Designing a minibinder against a Halomonas thioesterase domain protein

Our target is a putative thioesterase domain-containing protein from Halomonas: MVGALGITHMAREGDSLTWQLVLAPSLNDKGTGFGGALTAQTTLLGWCWVTLWLRERGLARDVVVAESRQRFHAPVTGDYRLICTPQDPQGPDALAERLRERGKGRIALDQSLYCGDTLCLRATGSYAVLPEA

Our starting design is a 76-residue minibinder: DEFDFTDPEVRRAFSRASNRLADRLIDAFENPSSSEEFERALEMFLELNEAFAEYVENGMSAEEFKRRAREILRRH

Here is the predicted structure of the unmutated complex.
């Protein structure tokens, strides 16, 4: 049993987090529609963006997905990459300030999926950092 | 700002699963290797996110959420 889908490369540069992935036949075999699996990956990438951002700052805080929206533009026919960036370039600084002031906050992130030069999926989501337990 | 846990045991159950997931993803970032790790993390994320949404939006009881969270930790 070989799950062919996996991160072949993960890189953070500035405020971007990028995954490079191979296309996996096994996603289709799990009964999840192919579009649903890609949607889940965009949302997980956003969750990971916030979690890593927190861990780099010494914070182990709970993160939830508050909203997510996706728009498909083209089929994904081979290996692809997912790129997550803040929707507002000042979003990360605003989140840091809100965490200091209120112990909670939200950030809007965008995700784009490219297969070669083709934009196949665009996503946006809101991610909430919960108050300390 | 509206996500509020009124039951501390529910929050602890969520946090345990969420921290397990975070640790898996951070480990994968530091030691990129296999698609199986990513697939497991994705499955875990989907299960936790759905359980949380059902608890917050659809009236799942605190006891049922804790049961779901324990099951997620057992499987992942």
């Amino acid at each position: 049993m070989v799950g062919a889908l996996g991160i072949t490369h993960m890189a953070r540069e500035g405020d971007s987090l990028t995954w490079q992935l191979v296309l996996a036949p096994s996603l289709n075999d799990k009964g999840t529609g192919f579009g649903g699996a890609l949607t889940a990956q965009t949302t997980l990438l956003g969750w990971c963006w916030v979690t890593l951002w927190l861990r780099e700052r010494g914070l182990a805080r709970d993160v939830v997905v508050a909203e997510s929206r996706q728009r498909f533009h083209a089929p994904v026919t081979g290996d692809y990459r997912l790129i997550c960036t803040p929707q507002d370039p000042q979003g990360p600084d605003a989140l840091a300030e809100r965490l200091r002031e209120r112990g909670k906050g939200r950030i809007a992130l965008d995700q784009s999926l490219y297969c070669g030069d083709t934009l196949c999926l665009r996503a946006t989501g809101s991610y909430a950092v919960l108050p300390e337990a | 700002d509206e996500f509020d846990f009124t039951d501390p045991e529910v929050r602890r159950a969520f946090s345990r699963a969420s921290n397990r997931l975070a640790d898996r993803l951070i480990d994968a970032f530091e030691n990129p290797s296999s698609s199986e790790e990513f697939e497991r993390a994705l499955e875990m994320f989907l299960e936790l996110n759905e359980a949380f949404a059902e608890y917050v939006e659809n009236g799942m009881s605190a006891e049922e959420f804790k049961r779901r969270a324990r099951e997620i930790l057992r499987r992942h």

The site runs from the target's N-terminal loop, across a helical face bearing L44, W47, L52 and R55, to D62, V64 and the C-terminal tail. The binder covers it with its opening loop and two helices. Every structure and binding effect here is computed, with nothing measured. Each variant is built on the best design so far, which we call the template, and changes always refer to binder residues.

We begin with L21Y, F38W and E39T, which are predicted to lower affinity sharply against the starting template. In helix 2, F38 nestles among target residues including L5, I7, W19, Q41 and L44. Tryptophan keeps I7 and W19 and adds M10 but loses the rest, perhaps because its larger ring fits differently. T39 gives up the target's G3, while Y21, in helix 1, still meets its W47.

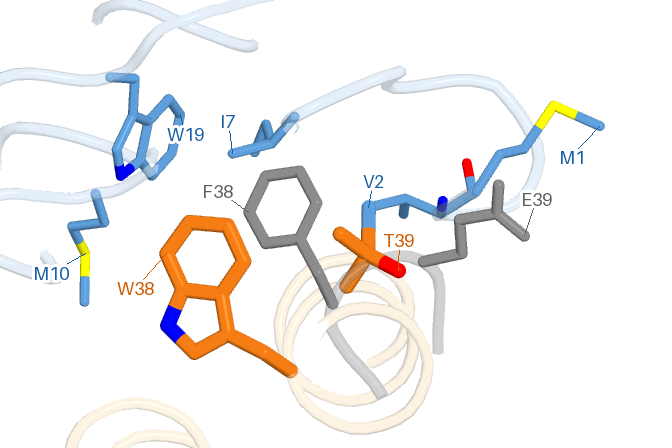
F38W and E39T near target I7, M10 and W19, with the old binder laid onto the new pose, old side chains gray, new ones orange and target residues blue. Dashes in these pictures mark polar contacts in a single prediction; the description keeps to bonds found in a majority of the models.

The F3W, L21Y and I26Y variant is expected to be much less able to bind. In the opening loop, W3 keeps the phenylalanine's contacts and adds the target's R106. But the pose shifts, Y21 leaves the target's W47, and Y26 holds its R55 without L52. The extra bulk may be hard to accommodate.

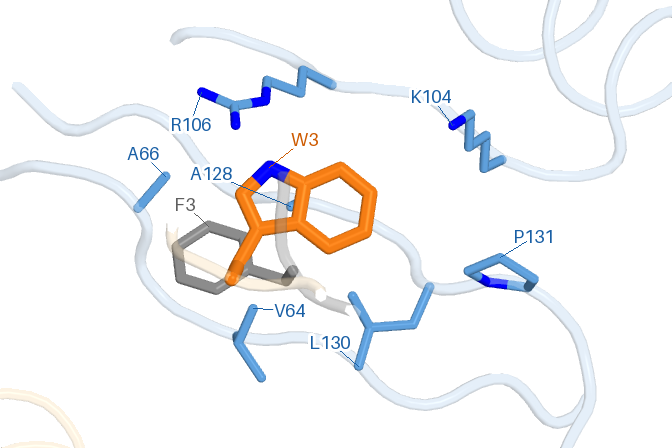
F3W beside target V64, A66, R106, A128 and L130.

Now take S15H, S34T and S35G, which improve predicted affinity. In helix 1, histidine keeps serine's hydrogen bond to the target's D62 and also packs against it. T34, like the serine it replaces, has no lasting contact, and G35 gives up a hydrogen bond to the backbone of target L5. The binder resettles, bringing its L25 against target M10, T51 and L52, and its E39 now hydrogen-bonds to the target backbone from A4 to I7. We cannot credit any one change, but all three enter the template.

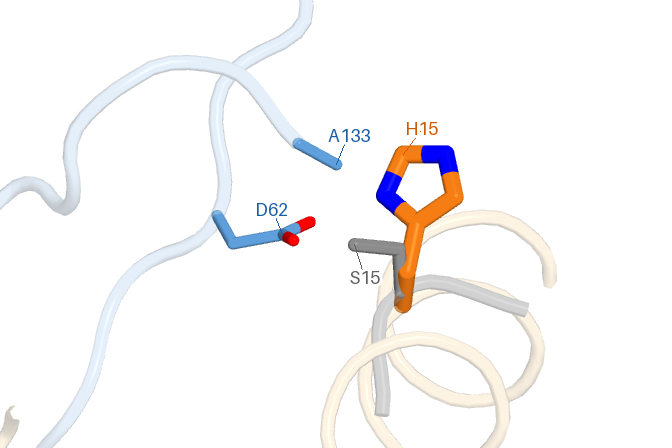
S15H beside target D62 and A133.

Against this new template, E39R and F45Y lower computed affinity steeply. Arginine only grazes the target loop that glutamate held. A carboxylate can accept hydrogen bonds from backbone NH groups and arginine cannot, which probably matters here. Y45 rests on the target's W47 as phenylalanine did.

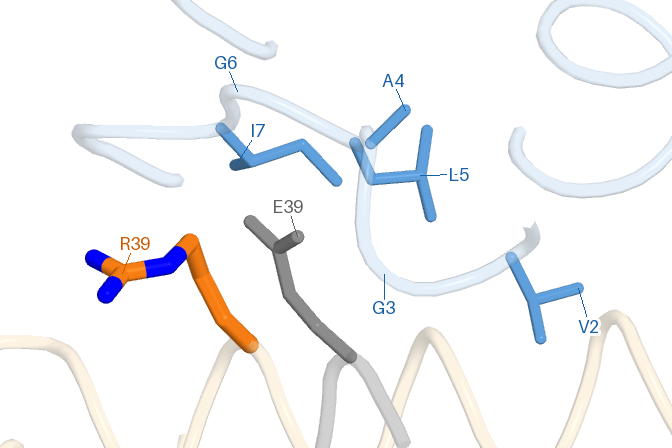
E39R beside the target loop from V2 to I7.

The L21R, D23N and F29M variant is predicted to bind far less well, and yields no reliable pose. In the template, L21 lies on the target's W47, D23 forms a salt bridge with its R55, and F29 covers its M10, A11, R12 and L52. Adding a charge, removing another and losing a ring could each disturb helix 1.

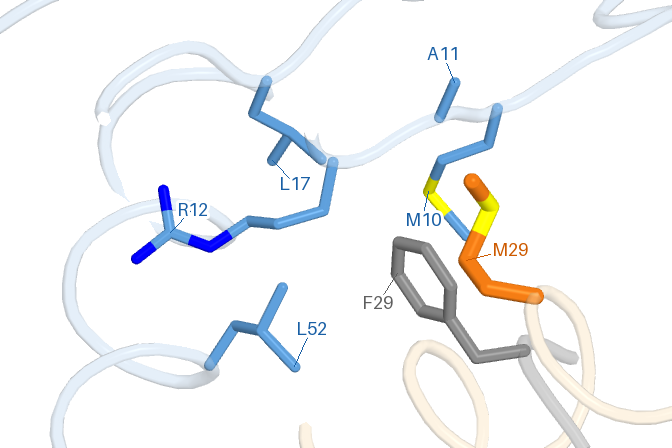
F29M near target M10, A11, R12 and L52, with the variant laid onto the earlier design's pose.

With S18R, L25F and E39S, predicted affinity weakens greatly, and again the binder cannot be placed with confidence. The template's S18 only brushes the target, L25 sits against target M10, C48, T51 and L52, and E39 holds the N-terminal loop. Losing that carboxylate is one plausible cost, but we cannot separate the three changes.

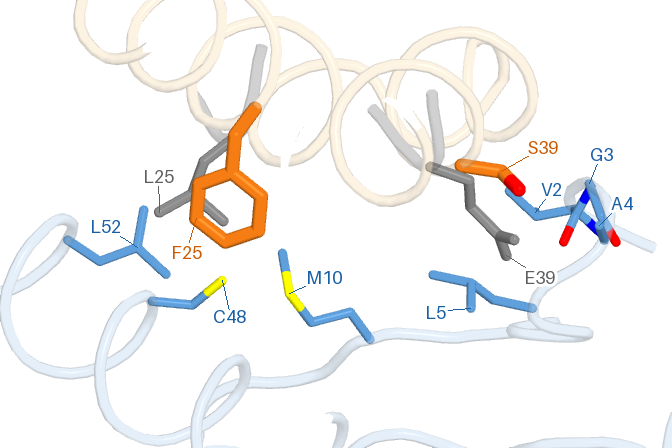
E39S and L25F near target A4, L5, M10, C48 and L52.

F3R, F38M and L46M keep computed affinity about level with the template. R3 abandons the target's V64, A66, A128 and L130 and sits near the like charge of its R106. M38 meets target I7 and W19, losing M10 and C48, and M46 keeps A40 but not L44. The binder's R11 and F14 gain the target's L130, yet the contacts hardly explain why so much is tolerated. The template stays.

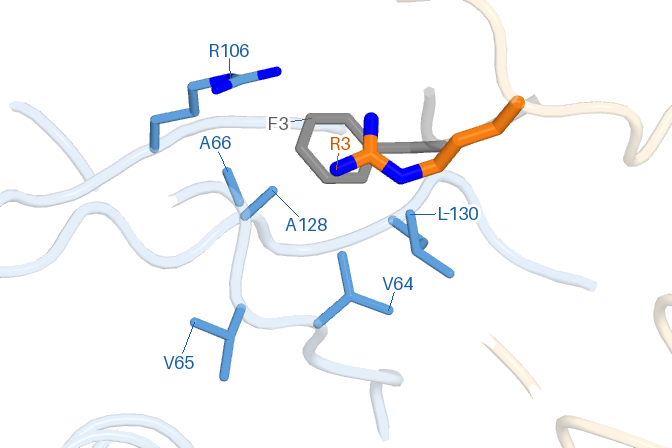
F3R beside target V64, A66, R106 and L130.

The H15K and E36Y variant is expected to be far less able to bind. Lysine replaces histidine's hydrogen bond to the target's D62 with a salt bridge, and Y36, at the edge of the interface, reaches its G3. However, the binder's R11 stops packing against D62, so the two cations may be competing for one acid.

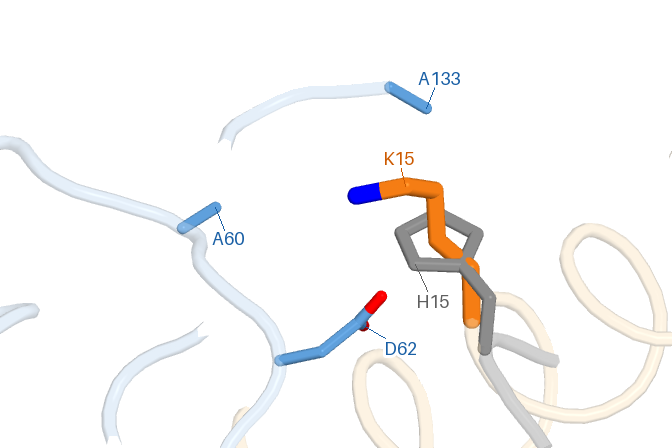
H15K beside target A60, D62 and A133.

Note next E2V, H15R and I26E, which weaken predicted affinity severely. R15 forms a salt bridge with the target's D62, and E26 forms one with its R55. Meanwhile V2 loses glutamate's bridge to target R106, and the binder's F14 leaves target V64. New charge pairs need not pay their way, since charged groups must shed water to form them.

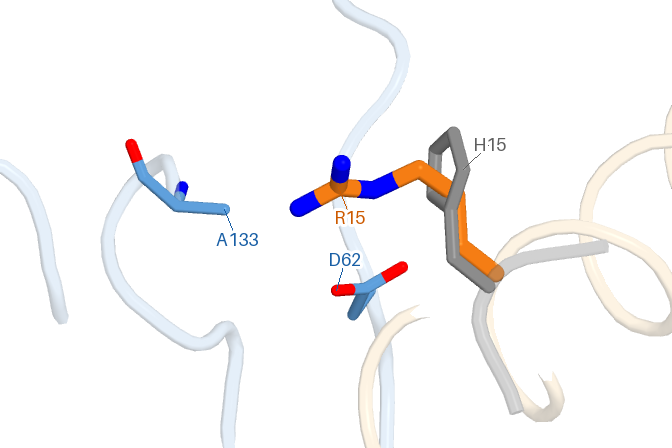
H15R beside target D62 and A133.

Relative to the template, R11F, N19E and E36W lower modelled affinity by a wide margin. In helix 1, R11 makes a salt bridge with the target's D62 and a hydrogen bond to the backbone of its P131. Phenylalanine can make neither and merely leans on target E132 and A133, a likely source of the loss. E19 and W36, replacing marginal contacts, find no stable partner.

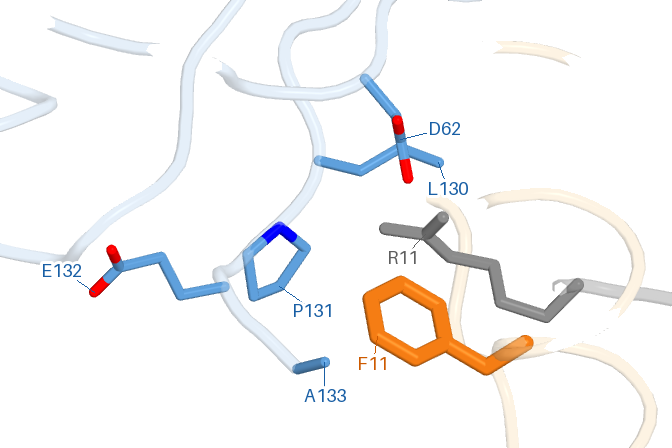
R11F beside target D62, P131, E132 and A133.

The L25N and E39D variant is predicted to bind much more poorly, with no dependable pose. Asparagine puts a polar amide where leucine met a largely hydrophobic patch around target M10, C48 and L52, which may be costly. Aspartate shortens the side chain facing the target's N-terminal loop but keeps its charge.

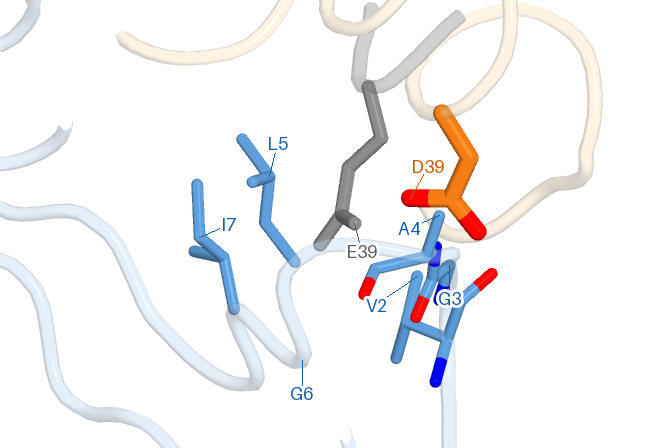
E39D near target V2 to I7, with the variant laid onto the earlier design's pose.

F14P, E36Y and L42V greatly weaken expected affinity. Proline loses the phenylalanine's contact with target V64 and, lacking a backbone NH, may distort helix 1. The shorter V42 keeps target L5 and L44 but no longer reaches W19, while Y36 just skims the target's M1.

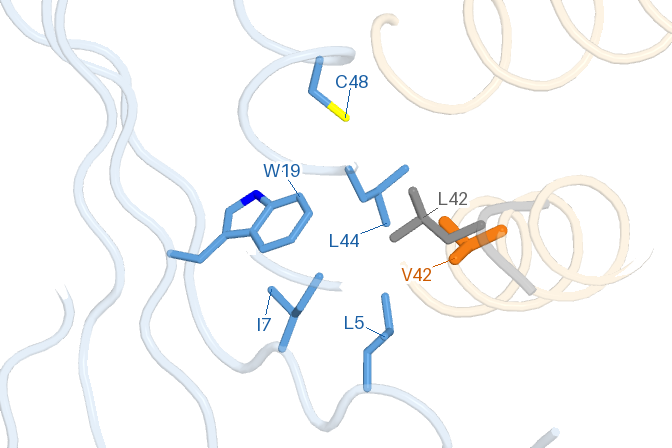
L42V beside target L5, W19 and L44.

Compared with the template, F3Y and S18K bring a large drop in predicted affinity. Tyrosine keeps the same target partners as phenylalanine. K18, where serine made only glancing contact, packs against the target's W47 and hydrogen-bonds to the backbone of its V63. The binder's F5 does lose target L130, but the contacts do not account for so large a fall.

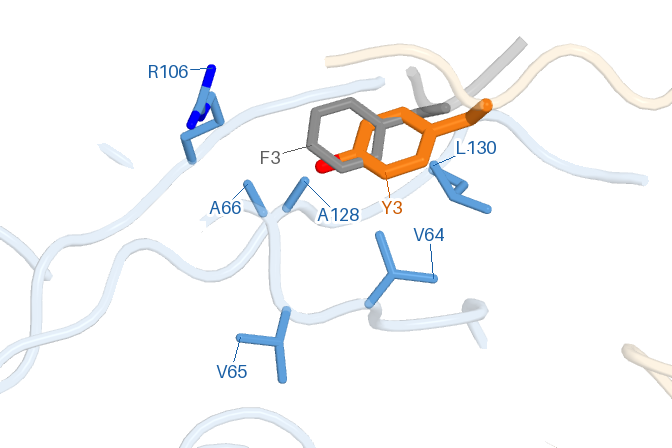
F3Y beside target V64, A66, A128 and L130.

The E39S, F45Q and L46F variant is expected to be less able to bind. Of glutamate's hydrogen bonds to the target loop, serine keeps only the one to I7. Q45 still touches the target's W47, and F46 still covers its A40 and L44, so the loosened loop is a reasonable suspect.

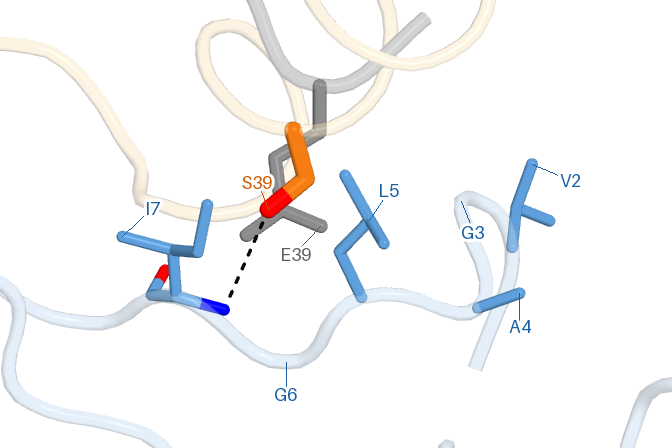
E39S beside the target loop from V2 to I7.

Then come E2S and F3Y, which weaken computed affinity. Serine loses the salt bridge to the target's R106, and this time tyrosine keeps its V64 and L130 but slips off A66 and A128. Either could loosen the binder's opening loop.

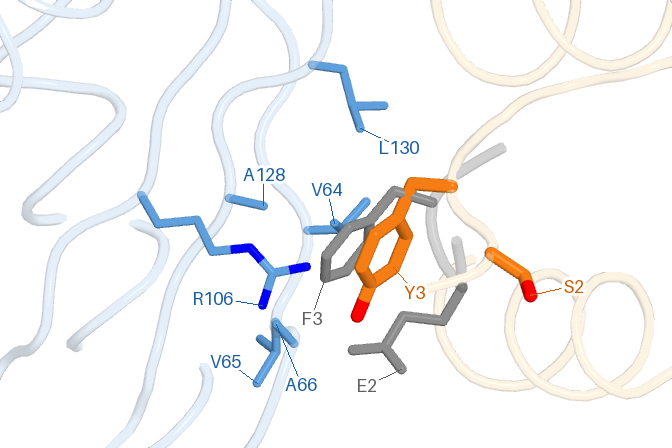
F3Y and E2S near target V64, A66, R106 and L130.

With the template as baseline, N19Q and E39S lower predicted affinity. Where asparagine scarcely reached the target's R55, the longer glutamine hydrogen-bonds to R55, D62 and the backbone of R61. Serine, though, loses all of glutamate's hydrogen bonds to the target loop, and the new ones apparently do not compensate.

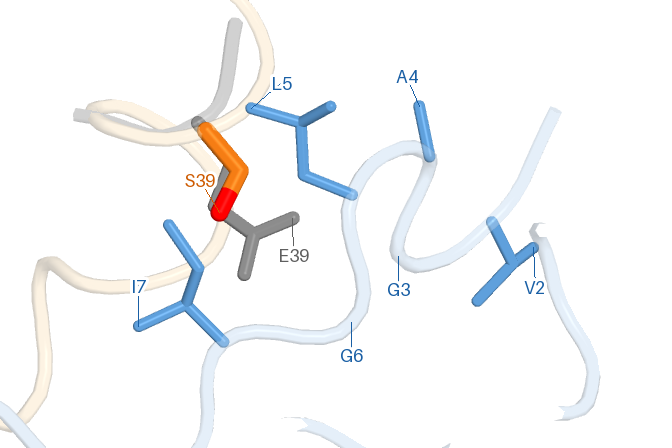
E39S beside target A4, L5, G6 and I7.

The L25F and E39D variant is predicted to be better able to bind. Phenylalanine keeps target M10, C48 and L52, though not T51. Aspartate keeps hydrogen bonds to the backbone of target L5, G6 and I7, and the binder's main chain now bonds to L5 too. Each change appeared earlier in a losing combination, so context matters. This pair preserves both a hydrophobe at 25 and an acid at 39, which may be why it works. Both enter the template.

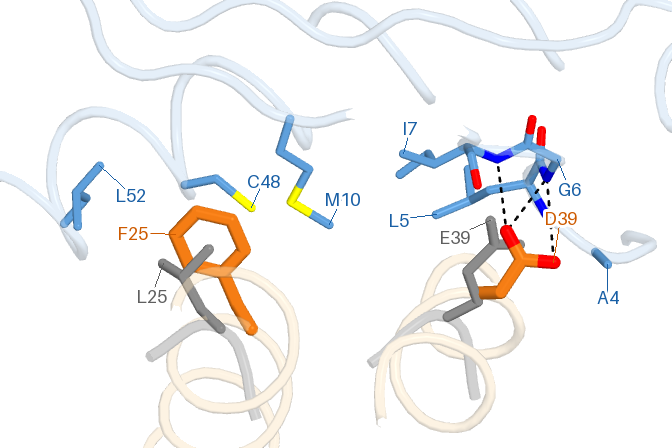
E39D and L25F near target L5, G6, I7, M10, C48 and L52.

On that template, N19Q, N49Q and A51Q weaken expected affinity drastically. N19 already hydrogen-bonds to the target's R55, and glutamine adds A60, R61 and D62. In helix 2, Q49 loses a faint contact with target V65, and Q51 stays clear of the target. Elsewhere, the binder's D1, F14 and A22 lose target R106, D62 and W47 respectively, so a local gain may come at the expense of the wider fit.

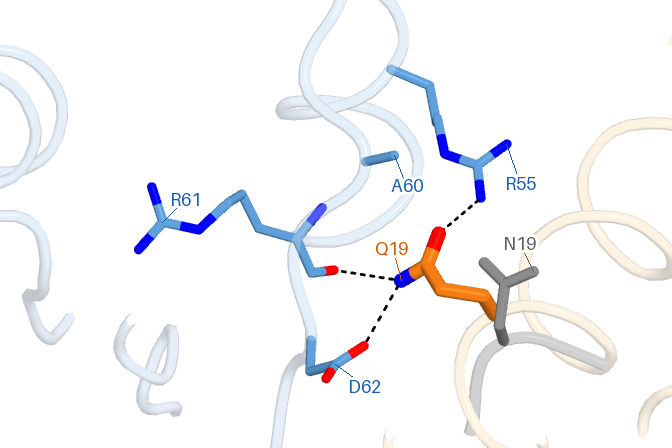
N19Q beside target R55, A60, R61 and D62.

The best design therefore carries S15H, L25F, S34T, S35G and E39D. It has a confidently modelled interface and is predicted to bind far better than the start: DEFDFTDPEVRRAFHRASNRLADRFIDAFENPSTGEEFDRALEMFLELNEAFAEYVENGMSAEEFKRRAREILRRH

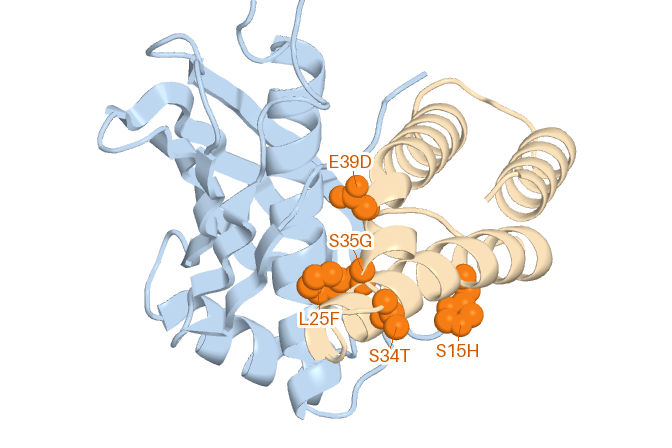
The final complex, with the target pale blue, the binder pale orange and side chains that differ from the start as orange spheres.

So what does this target want? The predictions favor a hydrophobic centre, with the binder's L21 and F45 on target W47, its F25, I26 and F29 around target M10 and L52, and its F38 and L42 near target L5, W19 and L44. Binder F3 and F14 cover target V64 and L130, although one variant dispenses with the ring at 3 at no clear predicted cost.

Around that centre, they favor an acid at binder position 39 for the target's N-terminal backbone, arginine at 11 and histidine at 15 for its D62, and aspartate at 23 for its R55. They lean against serine or arginine at 39, a polar residue at 25, lysine or arginine at 15 or 18, tyrosine or tryptophan at 3, glutamine at 19, and proline in helix 1. These changes were tested only in combination, so the warnings are provisional, but extra contacts alone repeatedly fail to improve predicted binding.